Fitting a helical minibinder to thioredoxin

A protein surface that mixes nonpolar side chains with charged ones poses a double problem: a binder has to cover the greasy parts while giving the polar groups partners in place of the water they lose. The site considered here, on thioredoxin from Pseudomonadota, was of this kind, with leucine, proline and tyrosine lying among acidic and basic residues on helices and their adjoining loops.

Target sequence: MSEIIKAVDEANFQAEVVESTLPVLIDFWAPWCGPCRALLPALEALAPLYADSLKVVKIDIDENPALKARYDIQSIPQLYLTNAGNPLARLAGRTRTHLAAELEELLP

Starting minibinder, 82 residues: SLPALIARIARRVAHKNRREAARLGETEADAQAFLEKFLALLAPKVEGMSYRETVDYLTREAEFIMRVYRRRARRKVRKAAQ

All structures were computed, and each effect was judged from the predicted interface, with nothing measured in a laboratory. Each round made one substitution in the baseline, the best design up to that point.

Round 1 made F38N in the binder's second helix, and the variant ranked higher than the start. Phe38 had rested against the target's Pro48 and Leu49, whereas the smaller, polar Asn38 touched only Leu49. A large ring was apparently unnecessary here, although the contacts did not explain why asparagine was preferred. F38N was carried forward.

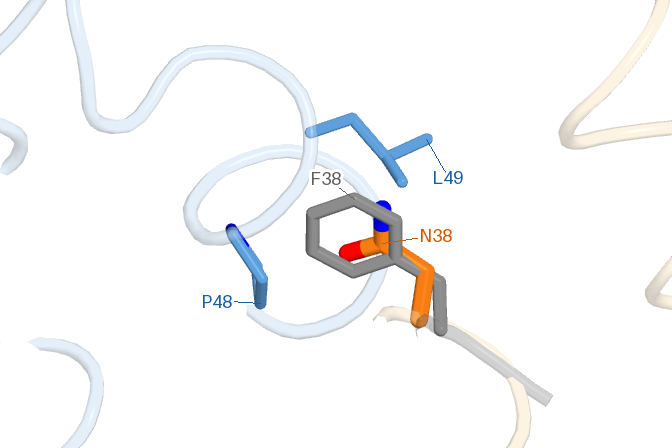
F38N beside target Pro48 and Leu49, with the old side chain in gray, the new one in orange and target residues in blue. Dashes in these pictures mark polar contacts in a single prediction; the text follows the consensus of the predictions, so the two can differ.

In round 2, R75W in the third helix reduced predicted binding. In the baseline, Arg75 lay along target Glu104 and Leu107, formed a salt bridge with Glu104 and hydrogen-bonded to the backbone of Pro108. Tryptophan leaned on Pro108 and bonded to the backbone of Leu107, but a neutral ring could not replace the charge pairing, which may have contributed to the loss. Arg75 was kept.

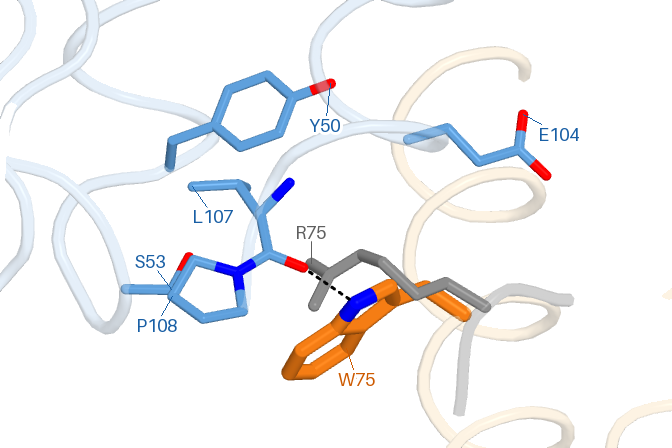
R75W with target Tyr50, Ser53, Glu104, Leu107 and Pro108.

Round 3 tried K79L, one turn farther along the helix, and it ranked lower. Lys79 had lain against Pro108, the target's last residue, and hydrogen-bonded to its backbone. Leucine, whose side chain has no hydrogen-bond donor, only grazed that proline. The substitution probably loosened the hold on the end of the target chain, and it was dropped.

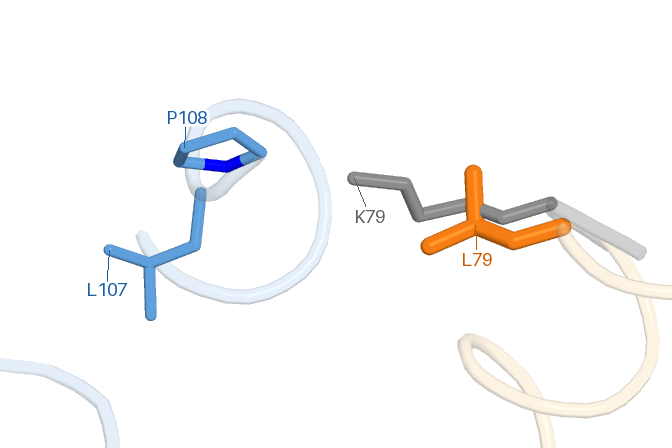
K79L near target Leu107 and Pro108.

With R75M in round 4, predicted binding was greatly reduced. Methionine touched target Pro108 but reproduced neither the arginine's polar bonds nor its packing against Glu104 and Leu107. The binder's Arg78 also lost its hydrogen bond to the Glu104 backbone. A long, flexible chain thus seemed insufficient without a polar tip, and the baseline stood.

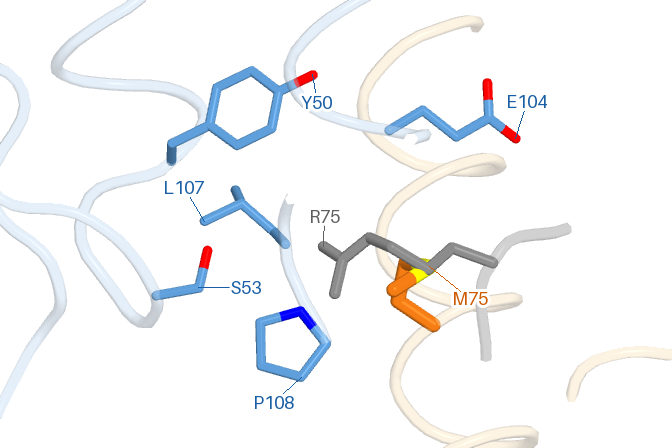
R75M with target Tyr50, Ser53, Glu104, Leu107 and Pro108.

Round 5 placed A22K in the first helix and left predicted binding essentially unchanged. Neither alanine nor lysine made a lasting contact with the target, which was presumably why the added length and charge mattered so little. The substitution was not retained.

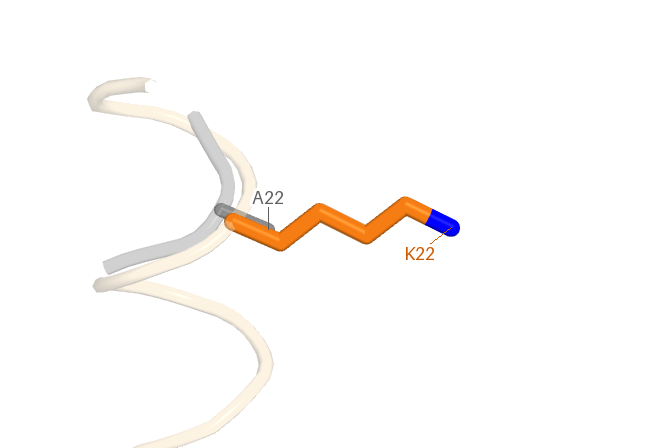
A22K, with no target residue close enough to be drawn.

R75N, in round 6, ranked below the baseline and was set aside. The short asparagine exchanged the arginine's contacts for a hydrogen bond to the backbone of target Glu104. Elsewhere on the binder, Arg78 lost its bond to that backbone, while Lys79 gained one to the backbone of target Leu107. Asparagine and tryptophan both bonded to the target's main chain and both cost less than methionine, suggesting that a hydrogen-bond donor preserved part of the arginine's role.

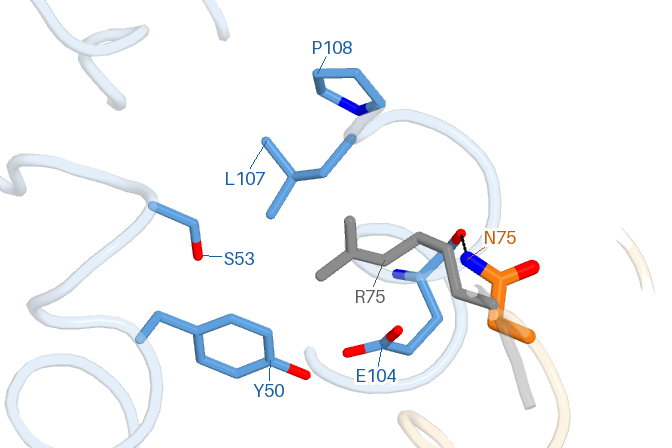
R75N with target Tyr50, Ser53, Glu104, Leu107 and Pro108.

Round 7 introduced L41S in the second helix, and predicted binding was reduced. Leu41 had covered target Pro48, whereas serine made no persistent contact. The salt bridge to target Glu104 also passed from binder Arg75 to Arg78. A proline ring presents a nonpolar face, and serine was probably too short and polar to cover it. Leu41 stayed.

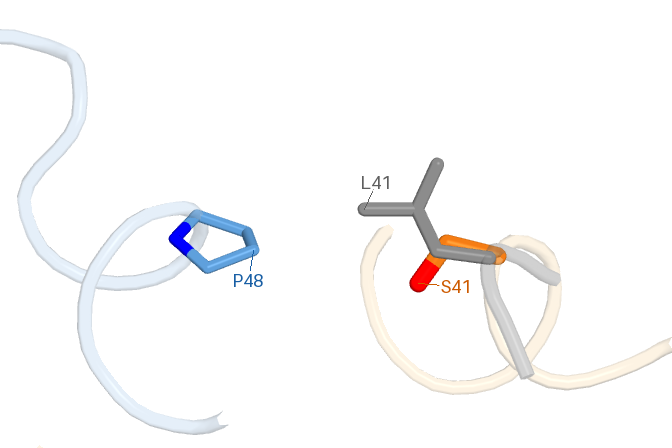
L41S beside target Pro48.

The round 8 variant, F34L, ranked far lower. From the second helix, Phe34 had reached target Leu49; leucine no longer held that contact, and a new hydrogen bond from binder Lys79 to the backbone of target Leu107 did not compensate. Since both side chains are hydrophobic, the difference likely lay in the reach or flat shape of the ring. The baseline was retained.

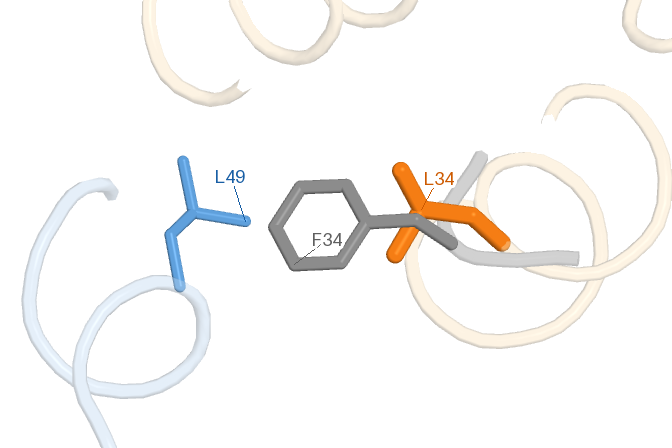
F34L beside target Leu49.

Round 9 made F64L in the third helix, which sharply reduced predicted binding. Phe64 had nestled among target Leu46, Leu49 and Arg96, spanning the helices of the site. With leucine, the binder could not be placed reliably on the target, so no new contacts could be read. The smaller side chain may have left this central space underfilled, and Phe64 was kept.

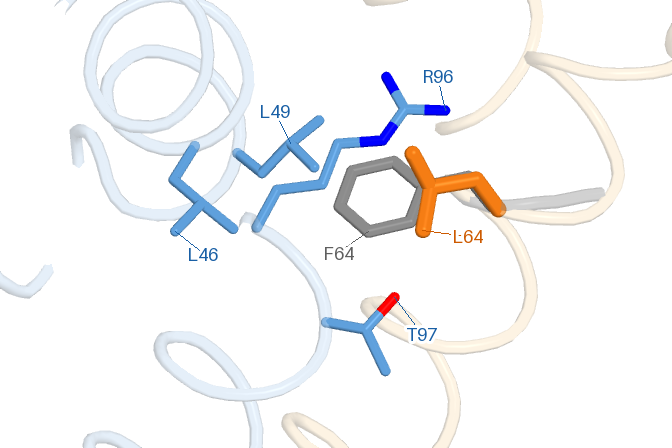
F64L, with the variant laid onto the baseline pose, near target Leu46, Leu49, Arg96 and Thr97.

F34V followed in round 10 and ranked far below the baseline. Like leucine, valine failed to maintain the contact with target Leu49. In addition, binder Leu41 came away from target Pro48, and binder Arg60 ended up near the similarly charged target Arg96. Both aliphatic replacements had now fared poorly, strengthening the inference that position 34 needed the size of the ring. Phe34 remained.

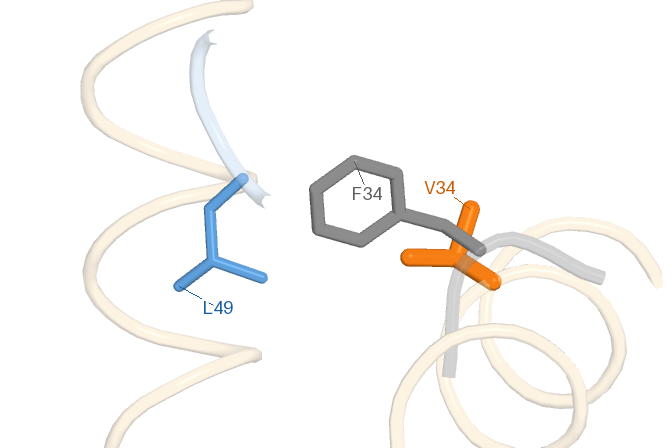
F34V beside target Leu49.

In round 11, K79Q reduced predicted binding and was not adopted. Glutamine merely brushed target Pro108, without the lysine's backbone hydrogen bond, and binder Arg72 lost its bond to the backbone of target Leu49. Glutamine can donate hydrogen bonds, so polarity alone seemed inadequate; the length or positive charge of lysine probably mattered too.

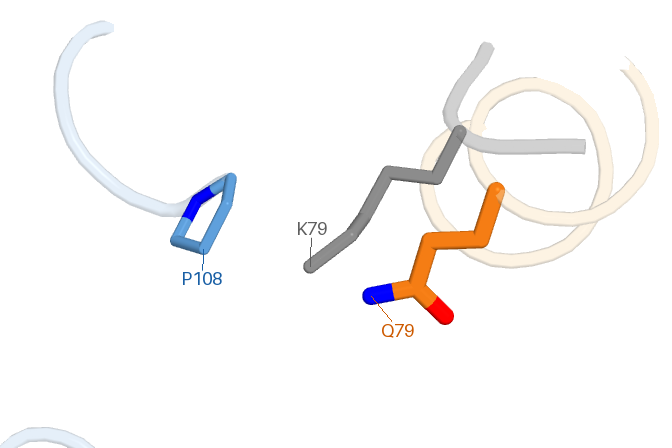
K79Q near target Pro108, with the old binder laid onto the new pose.

Round 12 tested K79F, and the design ranked much lower. Phenylalanine kept no stable contact with Pro108 or any other target residue, and binder Arg75 ceased to lie against target Glu104. All the neutral replacements for Lys79 had lost the Pro108 hydrogen bond, and a rigid, bulky ring appeared to suit this end of the site least. Lysine was kept.

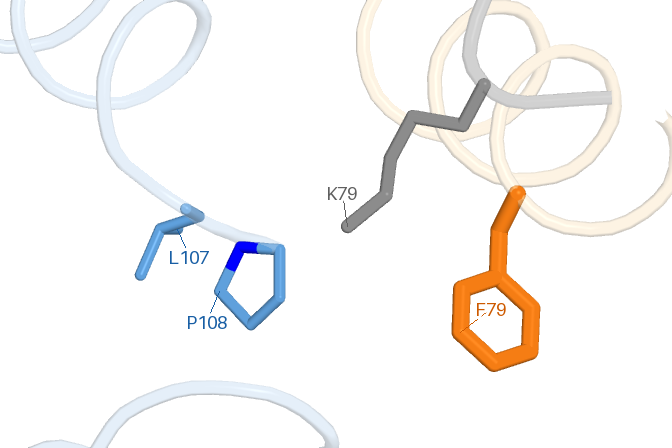
K79F near target Leu107 and Pro108.

For F64R in round 13, predicted binding was greatly reduced. The packing of Phe64 against target Leu46, Leu49 and Arg96 gave way to a complex too uncertain to interpret. In the old pose, arginine would have brought a positive charge next to leucines and another arginine. Yet uncharged leucine had also fared badly, so loss of the ring was the simpler common explanation. The baseline did not change.

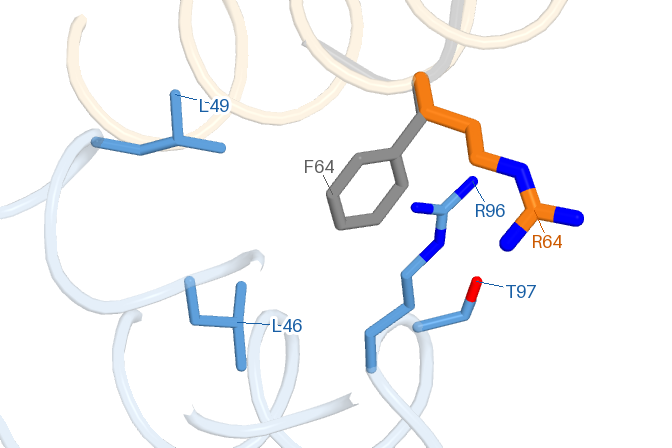
F64R, with the variant laid onto the baseline pose, near target Leu46, Leu49, Arg96 and Thr97.

Round 14 made R72K in the third helix, and predicted binding improved. Lysine preserved the arginine's hydrogen bond to the backbone of target Leu49, its packing against Tyr50 and its salt bridge with Asp52, giving up only a contact with Glu104. The smaller charged tip may have fitted more easily, though the contacts offered no clear reason for the gain. R72K joined F38N in the baseline.

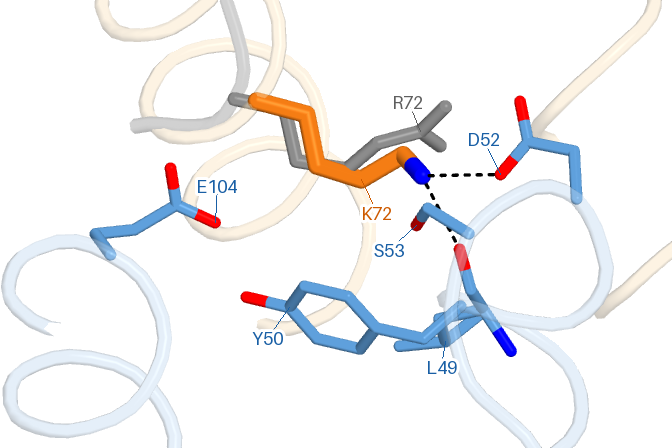
R72K with target Leu49, Tyr50, Asp52, Ser53 and Glu104.

In round 15, I65V in the same helix ranked lower. Both isoleucine and valine touched target Leu49, so no lost partner accounted for the result. Valine is one carbon smaller and perhaps filled the space less snugly. Ile65 was retained.

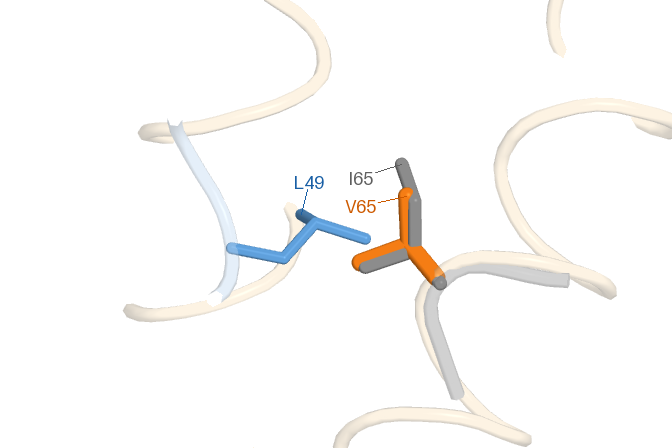
I65V beside target Leu49.

Round 16 reversed a charge on the third helix with R67D, and the variant ranked far higher. Arg67 had only skimmed target Thr97, and Asp67 had no regular partner on the target, so the effect appeared to be indirect. Binder Phe64 extended its packing to target Ala45, and binder Arg71 and Arg74 gained salt bridges with target Glu104, while Arg75 lost its own. An acid in this arginine-rich helix may have eased internal repulsion and repositioned nearby side chains. R67D was carried forward.

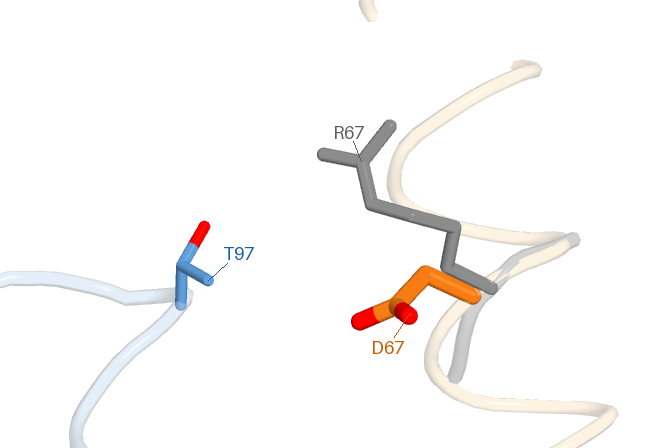
R67D near target Thr97.

The best design overall combined F38N, R67D and R72K. It ranked far higher than the start, and its interface was predicted with confidence.

Final sequence: SLPALIARIARRVAHKNRREAARLGETEADAQAFLEKNLALLAPKVEGMSYRETVDYLTREAEFIMDVYRRKARRKVRKAAQ

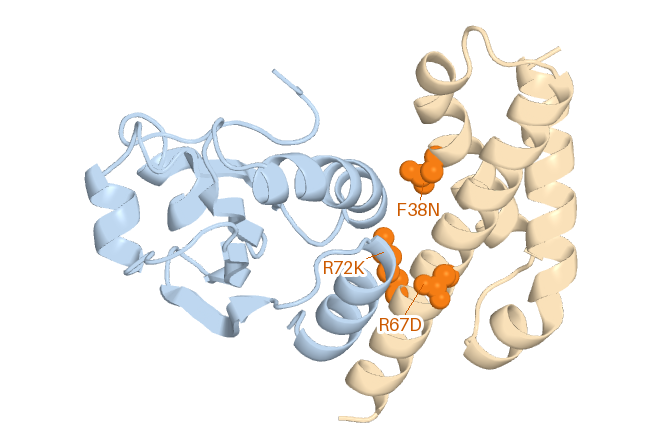
The whole final complex, with the target in pale blue, the binder in pale orange and the side chains that differ from the start as orange spheres.

Against this target, the predictions favored a well-filled hydrophobic core around target Leu49. On the binder, that meant phenylalanine at positions 34 and 64, isoleucine over valine at 65, and leucine at 41 to cover target Pro48. Binder Val68 also lay against Leu49 and Tyr50 but was never varied. Bulk was not favored everywhere, since asparagine outranked phenylalanine at position 38.

Beyond the core, the predictions favored long, positively charged binder side chains facing the target's acids and exposed backbone: Lys72 toward Asp52, and Arg75 and Lys79 toward the stretch from Glu104 to Pro108. Binder Arg71, Arg74 and Arg78 paired with glutamates in that stretch, and binder Glu61 with target Arg96, although none of these was tested by substitution. At position 67, which scarcely met the target, aspartate was strongly preferred to arginine. The changes to avoid, by these predictions, were replacing the ring at 34 or 64, shortening the side chain at 41 or 65, and putting a neutral residue at 75 or 79.